# Shaping a nanobody against a BolA family protein

The target, a BolA family transcriptional regulator from Gammaproteobacteria: MNEQDLMQRIKEIYPDAEISVAGESCSFEVNVTTPAFADMKSLQRQRSILTLFNQEIASGELHALTIRAKTPDEVAAS

The starting nanobody, numbered sequentially along its chain: QVQLVESVGGLVQPGDSLRLSCAASGPFFRDLDVAWFRQVPGKEREFVSHISADGGTNYADSVEGRFTISRDSAKRTVYLQMNTLAPEDTAAYYCAATIYVDGDYDKASQYVSWGQGTLVTVSS

In silico complex, binder last:
């Protein structure tokens, strides 16, 4: 699993998202910004992204994934 | 890696109780939906019970009122308490897990990780 694969999978469900990925080996941090999150609570956003990696979590290829999921308005307000 | 280890099953008499445990490895335990399925040789795998990551529970009609599923986050373990056991409950019991089930919690295809199974025999 590399950064490009992470970004591509997230883009498939949130095609308008701005995504940055940090980390290496089996532990990553992703920042996902999209207006699509406006009607979603924070846990719903995290769950929608985490479920994309079920197989890698099960196999142990992915050990940790930190997800920061915000709308553009939320990013601007911070 | 998500690894699931079931407790040892057993041979019991009709009307007895037995508690199965399913210990899960790895850092994602609190995000796991966990279910129990059972299988009699030559038959399809049958849904028994499900517990969501948020603690919601679901049961097959055949076991509702007799079986109770629960989770212990500190021990990273899911339990199935089986009361009032009958010969019809004889089967291999498997725990299964996935990160947040979406939709059909009672379908085996929803679950990516599986235990090796444990045999429960209720004598006739």
């Amino acid at each position: 699993m590399n950064e490009q694969d992470l970004m591509q999978r997230i883009k498939e469900i949130y095609p308008d998202a701005e995504i940055s990925v940090a980390g290496e080996s089996c532990s990553f941090e992703v920042n996902v910004t999209t207006p699509a999150f406006a009607d979603m609570k924070s846990l719903q956003r995290q769950r929608s992204i985490l479920t994309l990696f079920n197989q890698e979590i099960a196999s142990g290829e992915l050990h940790a994934l930190t997800i920061r999921a915000k709308t553009p308005d939320e990013v601007a307000a911070s | 890696q998500v690894q699931l280890v079931e407790s040892v099953g057993g041979l019991v008499q009709p009307g007895d109780s037995l508690r199965l445990s399913c210990a899960a490895s790895g850092p994602f335990f609190r995000d796991l939906d966990v279910a129990w399925f059972r299988q009699v040789p030559g038959k399809e795998r049958e849904f028994v019970s499900h517990i969501s990551a948020d603690g919601g529970t679901n049961y097959a009609d055949s076991v509702e009122g007799r079986f109770t599923i629960s989770r212990d986050s500190a021990k990273r373990t899911v339990y199935l308490q089986m009361n009032t056991l009958a010969p019809e409950d004889t089967a291999a019991y498997y725990c299964a897990a996935t990160i947040y089930v979406d939709g059909d919690y009672d379908k085996a295809s929803q679950y990516v990780s599986w235990g090796q199974g444990t045999l429960v025999t209720v004598s006739s």

The target site comprised helical residues between L43 and S59, loop residues G60, L62 and H63, and strand residues A64 and L65. All structures and binding effects here were computed, not measured. Each mutant was made from the baseline, the best design so far, and compared with it.

## The binder's CDR loops

The first mutant, F to E at position 28 in CDR1 with D to S at position 54 in CDR2, was predicted to underperform the starting baseline. Neither design docked convincingly, so contacts could not explain why.

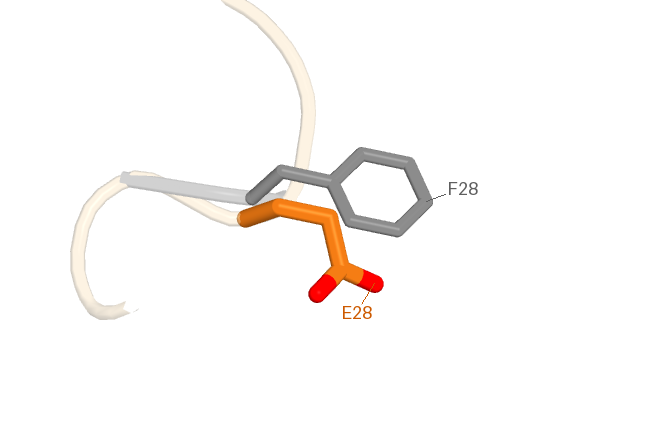
F to E at position 28, with no target residue near enough to draw; close-ups show old side chains in gray, new ones in orange and target residues in blue. Dashes in these pictures mark polar contacts in a single prediction; the text follows the consensus of the predictions, so the two can differ.

For I to E at position 99, in CDR3, predicted affinity was lower. An acid replaced a hydrophobic side chain, and the binder's placement remained uncertain.

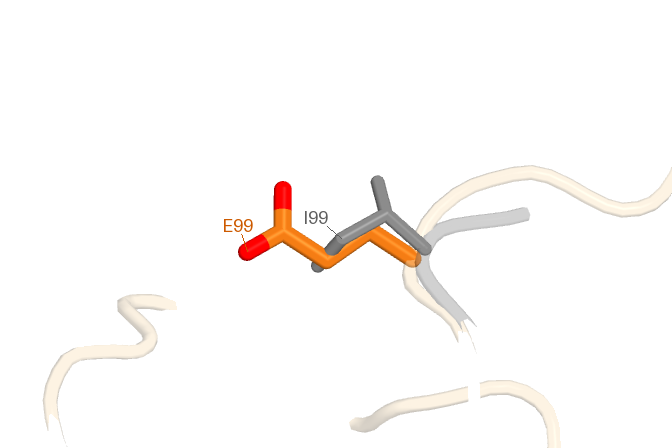
I to E at position 99, with no target residue nearby.

When I to L at position 99 and Y to L at position 100 were modeled, the complex was destabilized. Again there was no reliable pose to interpret.

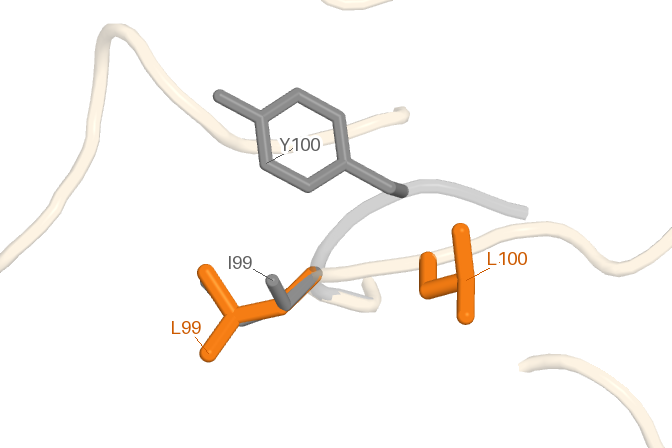
I to L at position 99 and Y to L at position 100, with no target residue nearby.

The mutant with A to P at position 53 and Q to L at position 110 showed greatly improved predicted binding. A defined pose emerged, with P53 against target R47 and L110 making no consistent target contact. Proline may have stiffened CDR2 usefully, but neither swap was tested alone. Both entered the baseline.

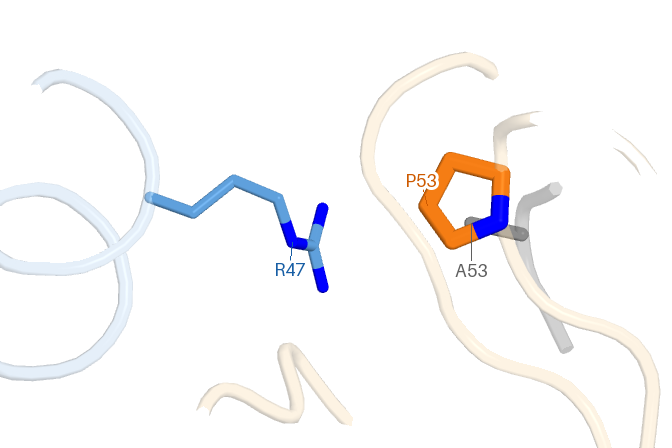
A to P at position 53, with target R47.

A binder carrying F to Y at position 28 and P to S at position 53 was predicted to fall far short of the baseline. F28 had nestled against target I57, L62, H63 and A64, and P53 against R47. With both sites more polar, the defined pose disappeared.

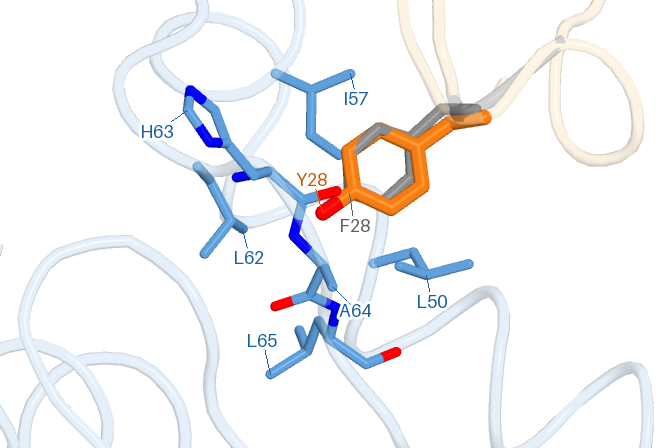
F to Y at position 28, overlaid on the earlier pose, with target I57, L62, H63 and A64.

## CDR1 and the surfaces it faced

For D to F at position 31, predicted affinity was much higher. D31 had touched target L50 and made a backbone hydrogen bond to R47. F31 kept both and added packing against L43, Q46 and R47, suggesting that the leucines and the carbon stretches of the polar side chains suited a ring better than a charge.

Elsewhere, binder Q1, F28 and I99 gained contact with target G60, L65 and R47, respectively, while V101 left T51. This swap was carried forward.

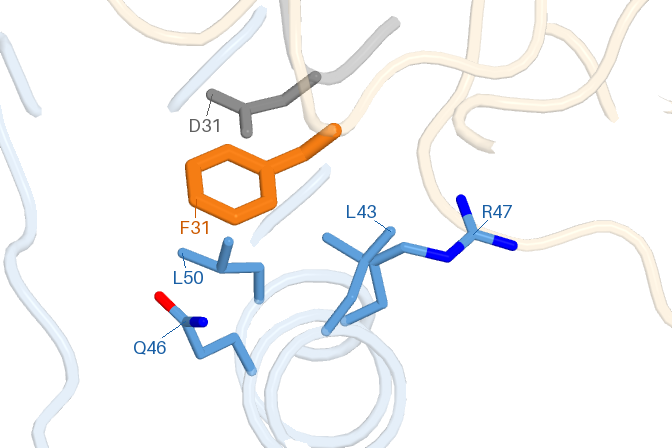
D to F at position 31, with target L43, Q46, R47 and L50.

Modeling F to Y at position 28 with Y to E at position 100 greatly destabilized the complex. F28 had lain against target I57, H63, A64 and L65, and Y100 against T51. The pose shifted, neither replacement held a steady contact, and binder V2 lost target I57.

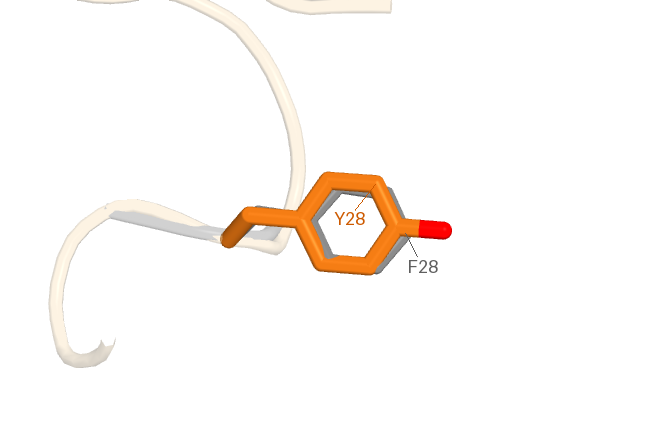
F to Y at position 28 in the shifted pose, with no target residue nearby.

The mutant with F to R at position 28 and Y to L at position 100 showed sharply reduced predicted binding. Both rings' contacts vanished along with any dependable pose. A charge may have been ill suited to the largely hydrophobic patch around position 28, though L100 could also have contributed.

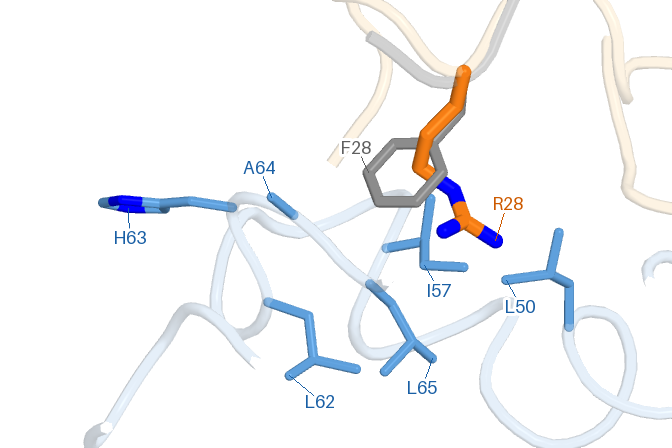
F to R at position 28, overlaid on the earlier pose, with target I57, H63, A64 and L65.

A binder with F to Y at position 28 and G to S at position 56 was predicted to underperform the baseline. Y28 still touched target I57 but traded its other packing for hydrogen bonds to the backbone of L62, H63 and L65. Binder Q1 gained a backbone bond with I57, and position 56 had no stable contact before or after. The new bonds perhaps failed to repay the lost packing and the cost of taking a hydroxyl out of water.

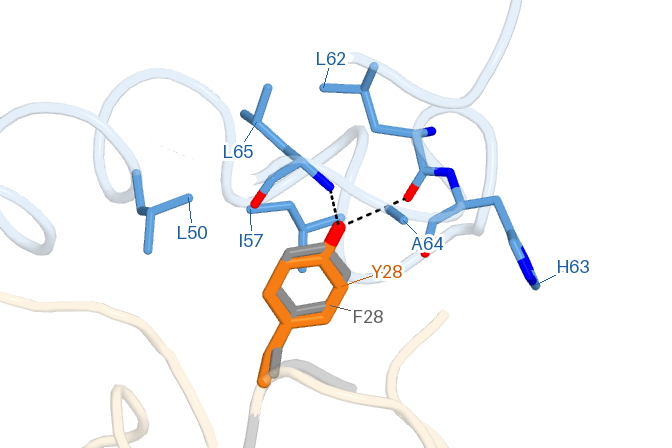
F to Y at position 28, with target I57, L62, H63 and L65.

For F to W at position 28 with Y to V at position 100, predicted affinity was higher. W28 retained target I57, H63 and A64, gave up L65, and reached L50 and L62, plausibly because its broader ring covered the patch better. V100 exchanged tyrosine's packing on T51 for a backbone hydrogen bond to R47. Binder V101 regained T51, and Q1 bonded to the I57 backbone. The swaps shared the credit and both joined the baseline.

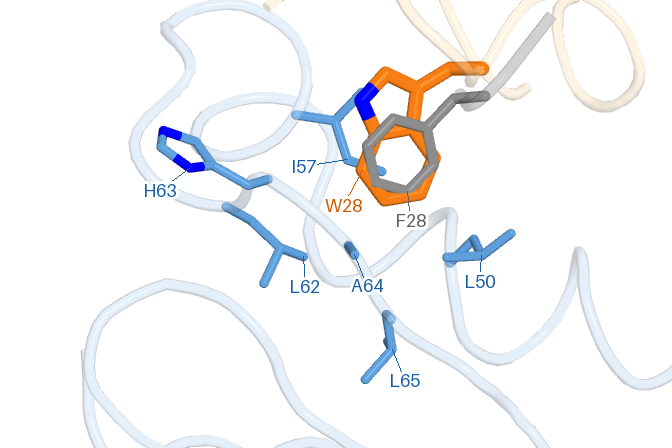
F to W at position 28, with target L50, I57, L62, H63 and A64.

## CDR3 and CDR1 along the helical face

When V to D at position 101 was modeled, the complex was destabilized. V101 had rested against target R47 and T51, whereas D101 touched S48 and T51 and formed no salt bridge with R47. This spot apparently valued nonpolar contact with the arginine over an opposite charge.

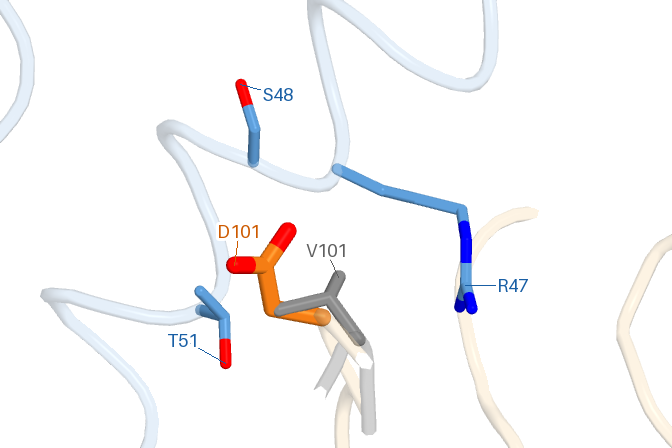
V to D at position 101, with target R47, S48 and T51.

The mutant with F to H at position 31 and I to V at position 99 showed greatly reduced predicted binding. V99 preserved isoleucine's packing on target R47, L50 and T51 and its backbone bonds to T51 and N54. H31, however, kept only L50, so the smaller, more polar ring was the likelier cause. Binder Q1 also lost target I57 and G60, although W28 gained a hydrogen bond to the L62 backbone.

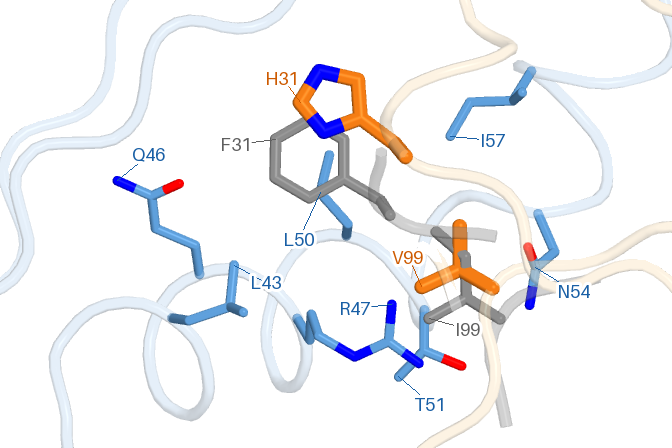
F to H at position 31 and I to V at position 99, with target L43, Q46, R47, L50, T51 and N54.

A binder carrying D to Y at position 33 and V to D at position 101 was predicted to do far worse than the baseline. D33 had formed a salt bridge with target R47, which V101 also touched, and the mutant had no credible pose. Since D101 alone had been less damaging, losing the bridge or adding tyrosine's bulk probably deepened the loss.

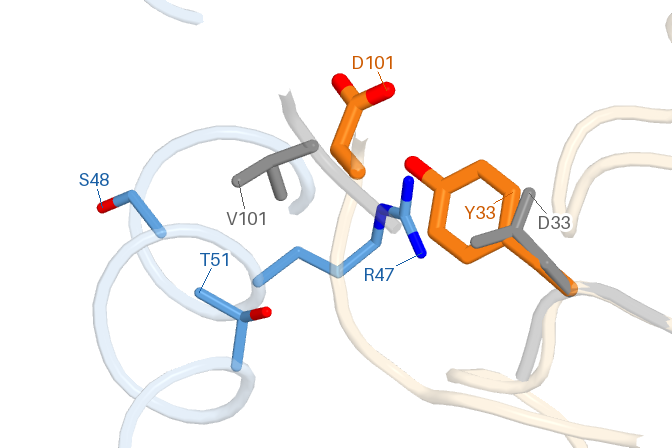
D to Y at position 33 and V to D at position 101, overlaid on the earlier pose, with target R47, S48 and T51.

For R to Y at position 30 with I to N at position 99, predicted affinity was much lower, and docking became uncertain. R30 had only grazed target L43 and Q46, while I99 had been seated against R47, L50 and T51. Polar asparagine in that seat seemed the stronger suspect, though it was not isolated.

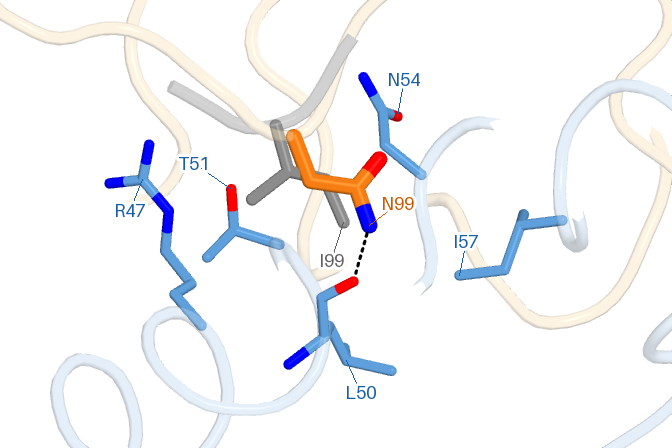
I to N at position 99, with target R47, L50, T51 and N54.

Modeling F to H at position 31 with T to I at position 98 greatly destabilized the complex. H31 kept target L50 and the backbone bond to R47 but lost phenylalanine's wider packing. I98 touched target N54 but lacked the hydroxyl with which threonine could hydrogen-bond to it. Either loss may have mattered.

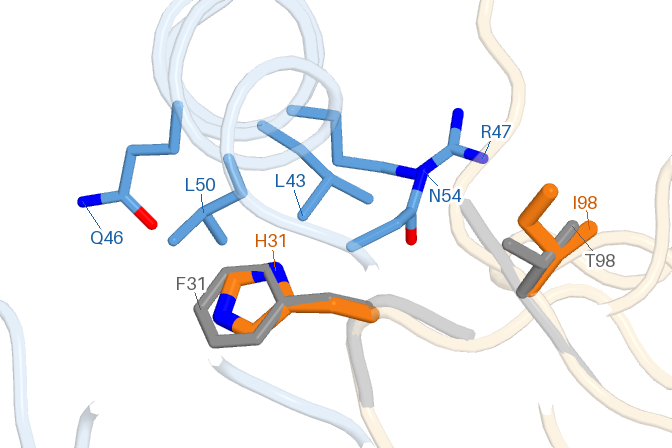
F to H at position 31 and T to I at position 98, with target L43, Q46, R47, L50 and N54.

The mutant with F to W at position 31 and T to V at position 98 showed reduced predicted binding. W31 retained phenylalanine's contacts, but V98 merely brushed target N54, and binder I99 lost R47. The missing hydrogen bond at position 98 was a plausible cause, as was crowding by the larger ring.

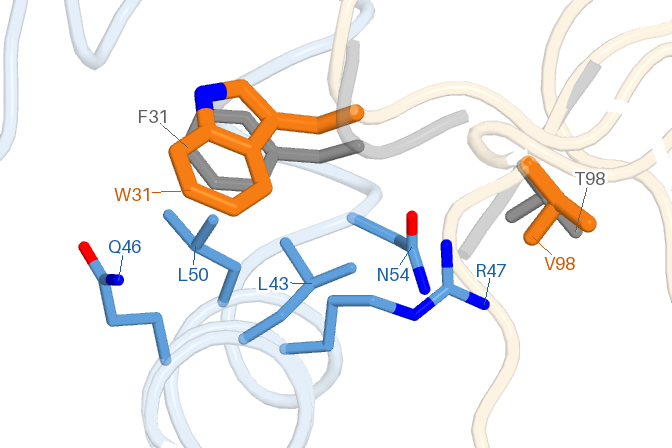
F to W at position 31 and T to V at position 98, with target L43, Q46, R47, L50 and N54.

## What the target wanted

The best design, predicted to bind far better than the start and in a well-defined pose, carried W28, F31, P53, V100 and L110: QVQLVESVGGLVQPGDSLRLSCAASGPWFRFLDVAWFRQVPGKEREFVSHISPDGGTNYADSVEGRFTISRDSAKRTVYLQMNTLAPEDTAAYYCAATIVVDGDYDKASLYVSWGQGTLVTVSS

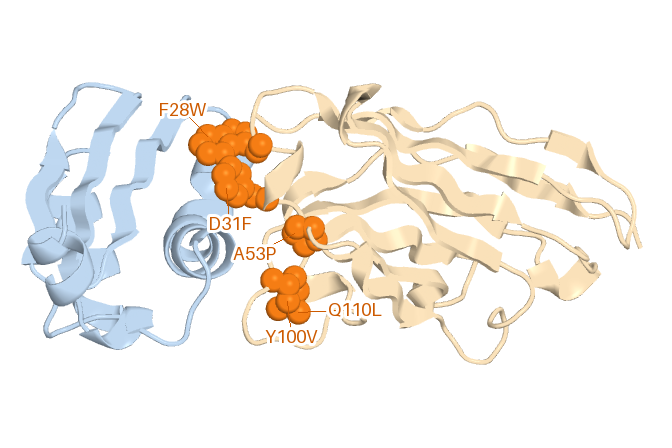
The final complex, with the target in pale blue, the binder in pale orange and side chains changed from the start as orange spheres.

The predictions favored large, mainly nonpolar rings at two CDR1 positions: tryptophan at 28 against target L50, I57 and L62 to A64, and phenylalanine at 31 against L43, Q46, R47 and L50. Target R47 was best surrounded, with a salt bridge from D33, packing from P53 and the aliphatic I99 and V101, and a backbone bond from V100. T98 offered target N54 a hydrogen-bonding partner, while binder Q1, V2 and V112 covered the edge between target Q55 and G60.

The predictions argued against an acid at binder position 31 or 101. Less directly, since these swaps came in pairs, they disfavored tyrosine or a charge at 28, histidine at 31, asparagine at 99, and the loss of D33 or the T98 hydroxyl.